The target was a putative transcriptional regulator from Eubacteriales, possibly a single domain of the full protein. Its site was largely helical, with charged side chains mixed among hydrophobic ones.

Target sequence: MANGKVIITLDEYRLKRGISKYKLIKNCNLSPAQLNSYCNNKVARIDLPVLARICDYLKCEISDILKYIPADE

The binder was a 124-residue nanobody, which started as: QVQLQESGGGLVQAGGSLRLSCAASGRLDSLDNIGWFRQAPGKEREFVATVRLKRGTLVYADFVKGRFTLSRDNAKNMVYLQMNSLKPEDTAVYYCGAEAADLIYSRGDDDDYWGQGTQVTVSS

The predicted pose of the binder on its target:
Amino acid sequence: MANGKVIITLDEYRLKRGISKYKLIKNCNLSPAQLNSYCNNKVARIDLPVLARICDYLKCEISDILKYIPADE
Amino acid sequence: QVQLQESGGGLVQAGGSLRLSCAASGRLDSLDNIGWFRQAPGKEREFVATVRLKRGTLVYADFVKGRFTLSRDNAKNMVYLQMNSLKPEDTAVYYCGAEAADLIYSRGDDDDYWGQGTQVTVSS
């Protein structure tokens, strides 16, 4: 019954890029609560327009901020 | 608030080592991460390494490639950057930087804290 997981890797990615959470809020029209939920993997759903705004600002691919972790064997 | 003070910079020959220290004081429980950035003349400041304070997770920039090691001494509120196998391109002013954990408290443009920087010069 174990499934793999999809995790949001935005927090690590933006840190490696030197981009603050504040800049993400400001430039991607996010609320602080929204961003914190994404960075802490506290969401079960992602709005596609939000994802697009983040990728546009960071000039990155979806795969830079979302990862699938397969289940153990 | 939070104050950061760097030390340990200097002149070193290529292949050498330096250890940078960042002394942190103030409301440290309000921080998410503390780490190191660097800025060479005429270039943008770039991320080097940071530690997530709650989990202790270390994040390094790709160019580090195991040459630098970040560590901390919680009793002394110190964060260290051990830099080995230094190259001339590592020459820069190194800054200790920290990011606030709760963005709701920080309604201004700057949720980040910065030290004044310490010069590292690597000669060939």
């Amino acid at each position: 019954m174990a499934n793999g997981k999809v995790i949001i890797t935005l927090d690590e990615y933006r840190l490696k890029r030197g981009i603050s959470k504040y800049k993400l809020i400001k430039n991607c029209n996010l609320s602080p609560a929204q961003l914190n939920s994404y960075c802490n993997n506290k969401v079960a759903r992602i709005d596609l327009p939000v994802l697009a705004r983040i990728c546009d600002y960071l000039k990155c691919e979806i795969s830079d901020i979302l990862k699938y972790i397969p289940a153990d064997e | 608030q939070v104050q950061l003070q760097e030390s340990g910079g200097g002149l070193v020959q290529a292949g050498g080592s330096l250890r940078l220290s960042c002394a942190a004081s103030g409301r440290l429980d309000s921080l998410d991460n503390i780490g190191w950035f660097r800025q060479a003349p005429g270039k943008e400041r770039e991320f080097v390494a940071t530690v997530r304070l709650k989990r202790g997770t270390l994040v390094y920039a790709d160019f580090v490639k195991g040459r630098f090691t970040l560590s901390r001494d919680n009793a002394k509120n110190m964060v260290y950057l051990q830099m080995n196998s230094l190259k001339p391109e590592d020459t820069a002013v190194y800054y200790c930087g920290a990011e606030a954990a709760d963005l709701i408290y920080s309604r201004g443009d700057d949720d980040d804290y910065w030290g004044q920087g310490t010069q590292v010069t690597v000669s060939s």

Numbering is sequential along each chain rather than by an antibody scheme. All structures and binding effects here are computed estimates, and would need confirming by experiment.

At the start, the binder's F47 and T50 lay against target L15, with F47 and V59 against K16. Binder R52, D62 and E99 formed salt bridges to target D11, K16 and R14 respectively, while D32 sat near the like-charged D11. CDR3 reached across to target K21, Y22 and P32.

Checked in silico, the first mutant, D109→F in CDR3, looked like a wash. Aspartate and phenylalanine both only grazed target Y22, so the ring apparently found little to bury. Binder D32 gained a salt bridge to target K21, and S106 met Y22, without evident benefit.

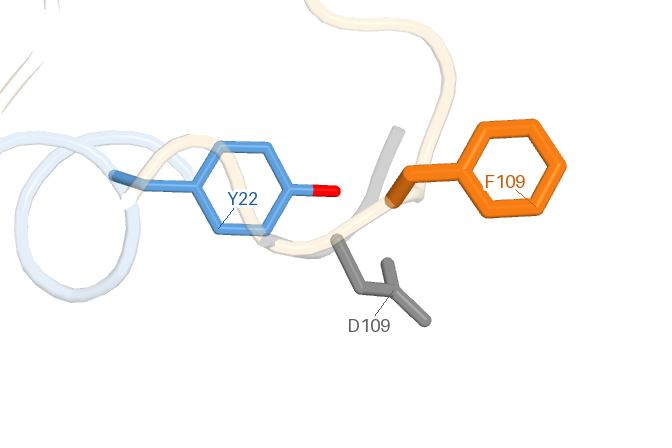
D109→F beside target Y22, with the old side chain gray, the new one orange and the target blue. In every panel, a dashed line is a polar contact in that particular model; the discussion ignores those that don't recur across predictions.

Carrying I104→M, the binder was predicted to match the best design so far. This CDR3 isoleucine had rested on target P32, whereas methionine found no lasting partner. Either that contact mattered little, or a new one between binder V59 and target E12 compensated.

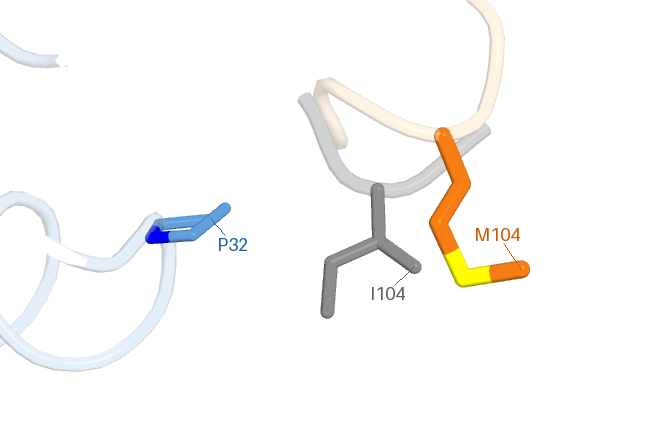
I104→M, with target P32.

G108→E, also in CDR3, was a probable wash. The hydrogen bond to target Y22 came from the binder's backbone, which glutamate supplied just as glycine had. Binder E99 also settled against target S20.

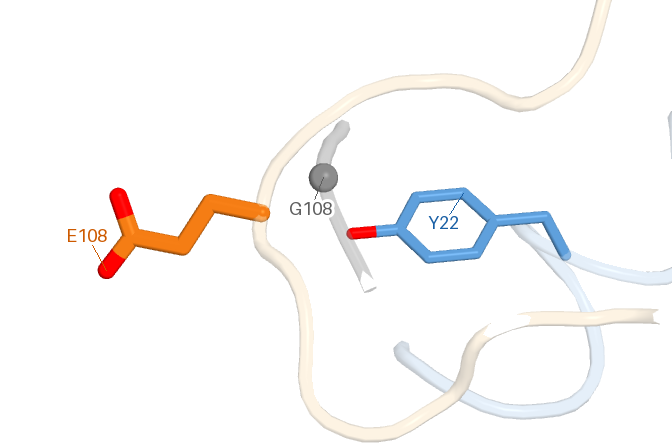
G108→E and target Y22, with the old binder laid onto the new pose.

In the L103→G mutant, predicted recognition of the target was intact. Removing this CDR3 side chain gave up its packing against target K21, while binder Y105 came to rest on P32. The loop seemed able to trade one contact for another.

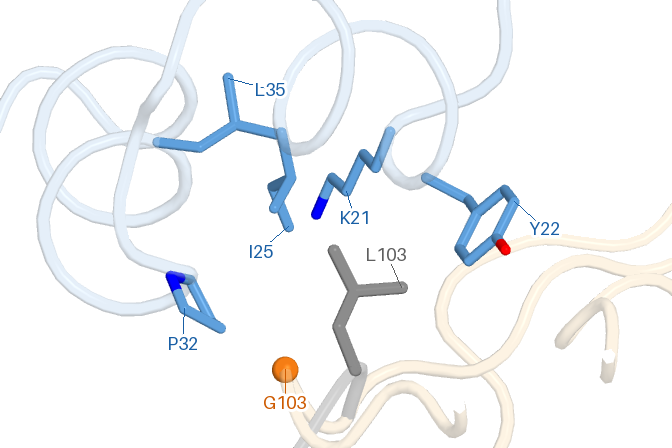
L103→G among target K21, Y22, I25, P32 and L35.

Modelled next, L103→Y looked neither an upgrade nor a downgrade. Tyrosine exchanged leucine's contact with target K21 for Y22 and I25. With both glycine and a large ring tolerated, this position appeared to contribute little.

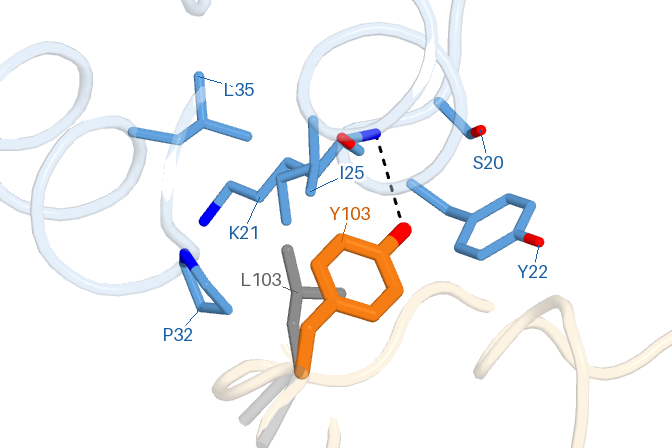
L103→Y, with target residues including K21, Y22 and I25.

With G108→K, the computed interaction was about as strong as that of the best design so far. The backbone hydrogen bond to target Y22 disappeared and lysine made no replacement, suggesting that the bond was dispensable.

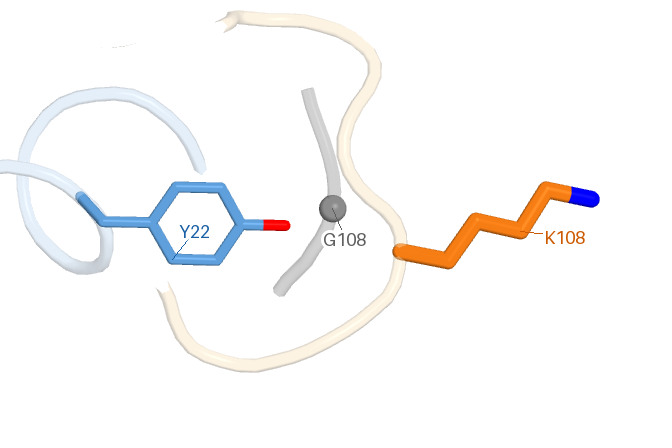
G108→K near target Y22, with the old binder superposed on the new pose.

D111→E in CDR3 was a probable improvement, and was carried forward. Neither acid held a contact with the target, so any effect was presumably indirect. Binder F47 gained target G18, R52 gained L15 and L103 gained P32, while T50 slipped off L15. Why a slightly longer side chain should do this was unclear.

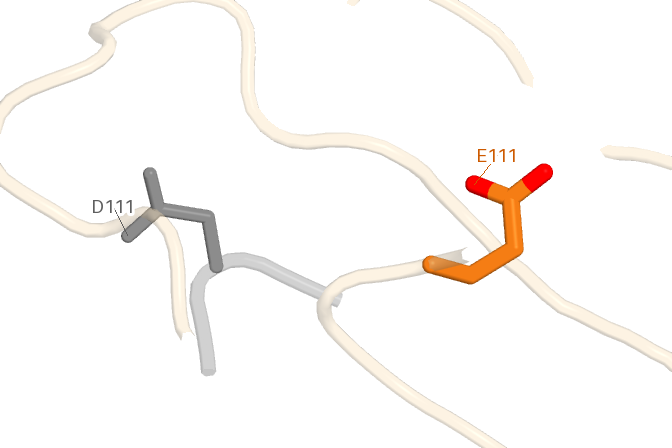
D111→E, with the old binder laid onto the new pose and no target residue close enough to draw.

In the R55→L mutant, predicted recognition was better, and this edit was kept too. The CDR2 arginine had no regular partner, and leucine merely brushed target N40. Elsewhere, binder F47 left G18, but D32 in CDR1 gained salt bridges to target R14 and K21, despite approaching D11. Removing a positive charge may have helped the binder settle against this partly basic surface.

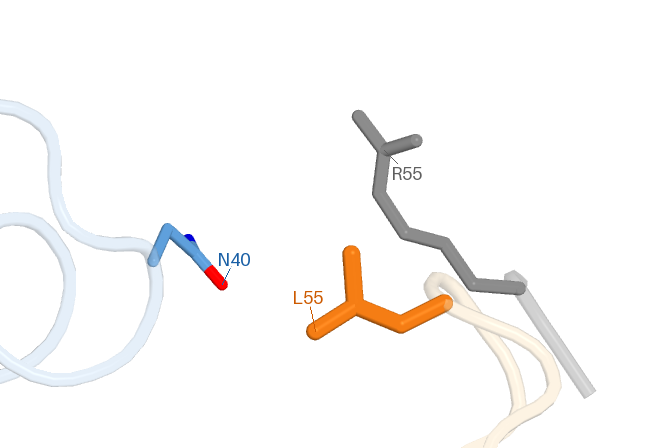
R55→L beside target N40, with the old binder superposed on the new pose.

Checked in silico, T50→L looked like a major downgrade. In the best design so far, this CDR2 threonine was back against target L15, and leucine touched it too. However, binder V59 lost L15, E99 lost S20 and S106 lost Y22. The extra bulk probably wedged the surfaces apart.

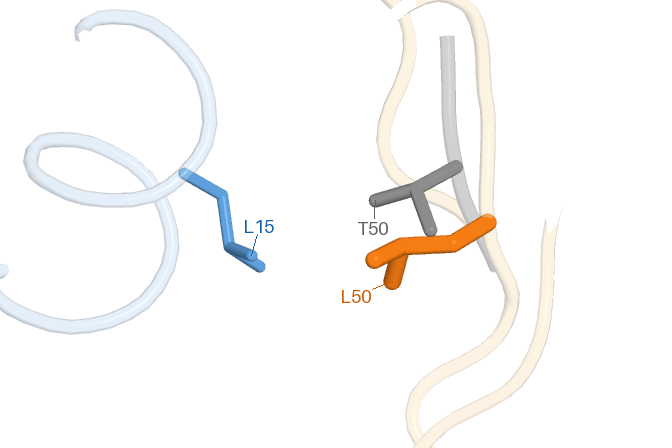
T50→L against target L15.

Carrying G108→N, the binder was expected to hold the target about as well as the best design so far. Glycine by now only skimmed target Y22 and K23, and asparagine skimmed Y22. Acidic, basic and neutral replacements had all been tolerated, as suits a position at the rim.

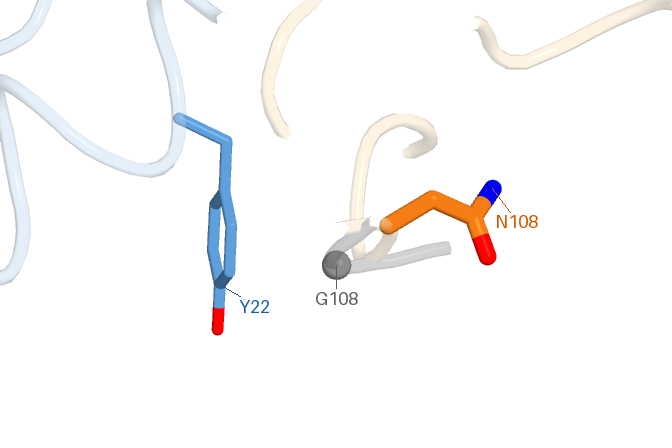
G108→N, with target Y22.

R52→L in CDR2 was a probable impairment, and a severe one. Arginine had lain along target D11 and L15, formed salt bridges with D11 and E12, and hydrogen-bonded to the backbone of C39. Leucine kept only L15, while binder V59 lost L15 and E99 lost S20. The site evidently needed arginine's charged, hydrogen-bonding tip as well as its aliphatic stem.

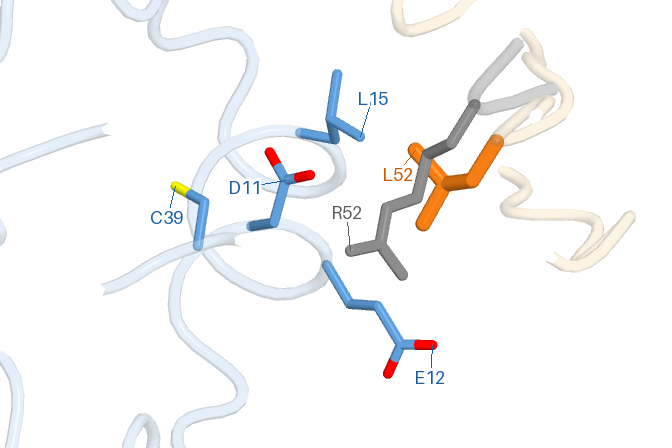
R52→L among target D11, E12, L15 and C39.

In the T50→S mutant, predicted recognition was poorer, though less drastically than with leucine. Lacking threonine's methyl group, serine hardly reached target L15. Together the two replacements suggested a snug space, overfilled by leucine and underfilled by serine.

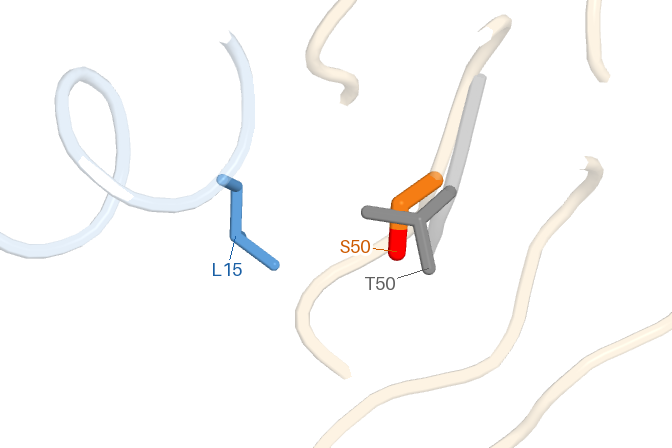
T50→S beside target L15.

On modelling, L55→W/D109→F looked like a steep downgrade. Binder L55 had lightly touched target N40, and D109 had skirted S20 and K23, but the mutant could not be placed reliably, so its contacts could not be read. D109→F had been harmless in the starting design, which cast suspicion on the bulky CDR2 tryptophan, although that edit was never tested alone.

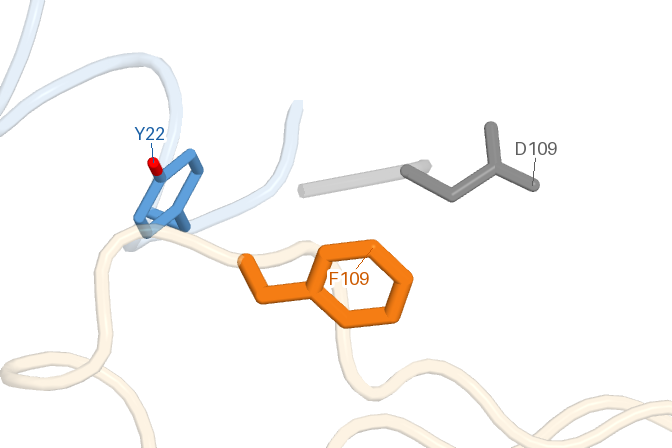
D109→F and target Y22, with the double mutant laid onto the earlier design's pose.

With D32→G/V59→I, the computed interaction was far weaker than that of the best design so far. Glycine in CDR1 forfeited the salt bridges to target R14 and K21, while isoleucine in CDR2 retained valine's contacts with E12, L15 and K16. Binder E99 also lost S20, and S106 lost Y22. The missing aspartate was the likelier cause, but crowding by isoleucine could not be excluded.

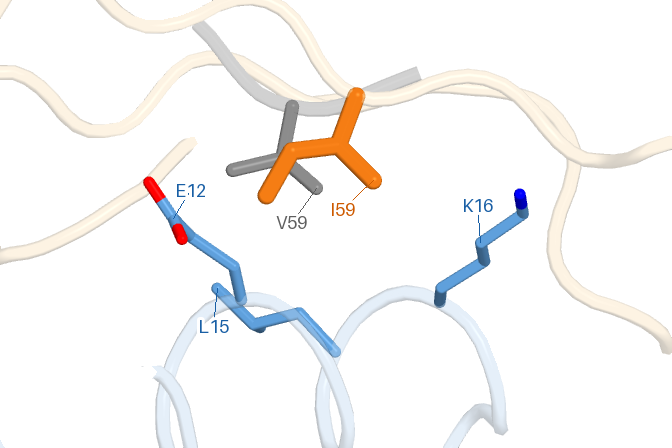
The V59→I edit of the pair, against target E12, L15 and K16.

D102→V in CDR3 was a probable improvement, and joined the retained edits. Aspartate had not engaged the target, whereas valine nestled against K21, I25 and P32, with its backbone hydrogen-bonded to N36. This largely nonpolar patch plausibly welcomed a small hydrophobe more than a carboxylate, which is costly to strip of water. Binder I104 gained target A33 and D110 gained S20 and Y22, while V59 lost L15, L103 lost I25 and S106 lost Y22.

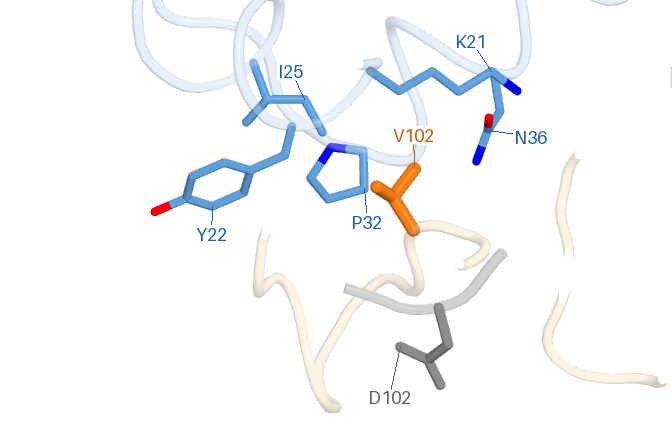
D102→V among target K21, Y22, I25, P32 and N36.

In the K54→V/L103→Y mutant, predicted recognition was better, and both edits were kept. In CDR2, valine brushed target N40 where lysine had been unengaged, and in CDR3, tyrosine grazed P32 just as leucine had. Such faint contacts did not explain the gain. Shedding another positive charge echoed R55→L, and L103→Y had earlier been neutral, but neither edit was isolated in this background.

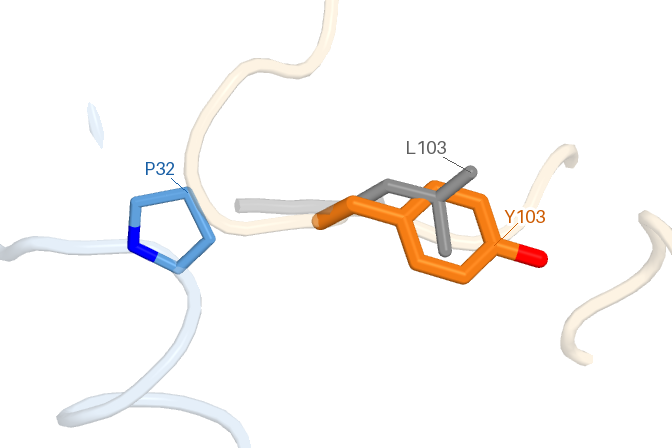
The L103→Y edit of the pair, beside target P32.

The best design overall thus carried K54→V/R55→L/D102→V/L103→Y/D111→E. It was predicted to bind far better than the start, with a confidently modelled interface.

Final sequence: QVQLQESGGGLVQAGGSLRLSCAASGRLDSLDNIGWFRQAPGKEREFVATVRLVLGTLVYADFVKGRFTLSRDNAKNMVYLQMNSLKPEDTAVYYCGAEAAVYIYSRGDDEDYWGQGTQVTVSS

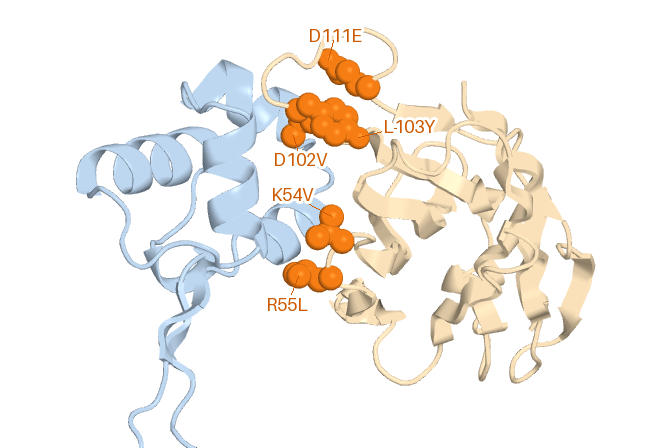
The final complex, with the target pale blue, the binder pale orange and the side chains changed from the start as orange spheres.

For this target, the predictions favored complementary charges around closely fitted hydrophobic contacts. The clearest preferences were binder R52, bridging target D11 and E12, a threonine-sized residue at 50 against L15, and a small hydrophobe at 102 against K21, I25 and P32. An acid at binder 32, facing target R14 and K21, also looked valuable, though it was only removed in a double mutant. Binder F47, D62 and E99 kept their contacts with target L15, K16 and R14, but were never varied.

At the margins, the predictions favored leucine over arginine at binder 55, glutamate over aspartate at 111 and, less certainly, valine over lysine at 54. Positions 103, 104, 108 and 109 tolerated the single edits tried. They argued against losing the arginine at 52, enlarging or trimming residue 50, leaving an acid at 102 and, tentatively, putting a large aromatic at 55.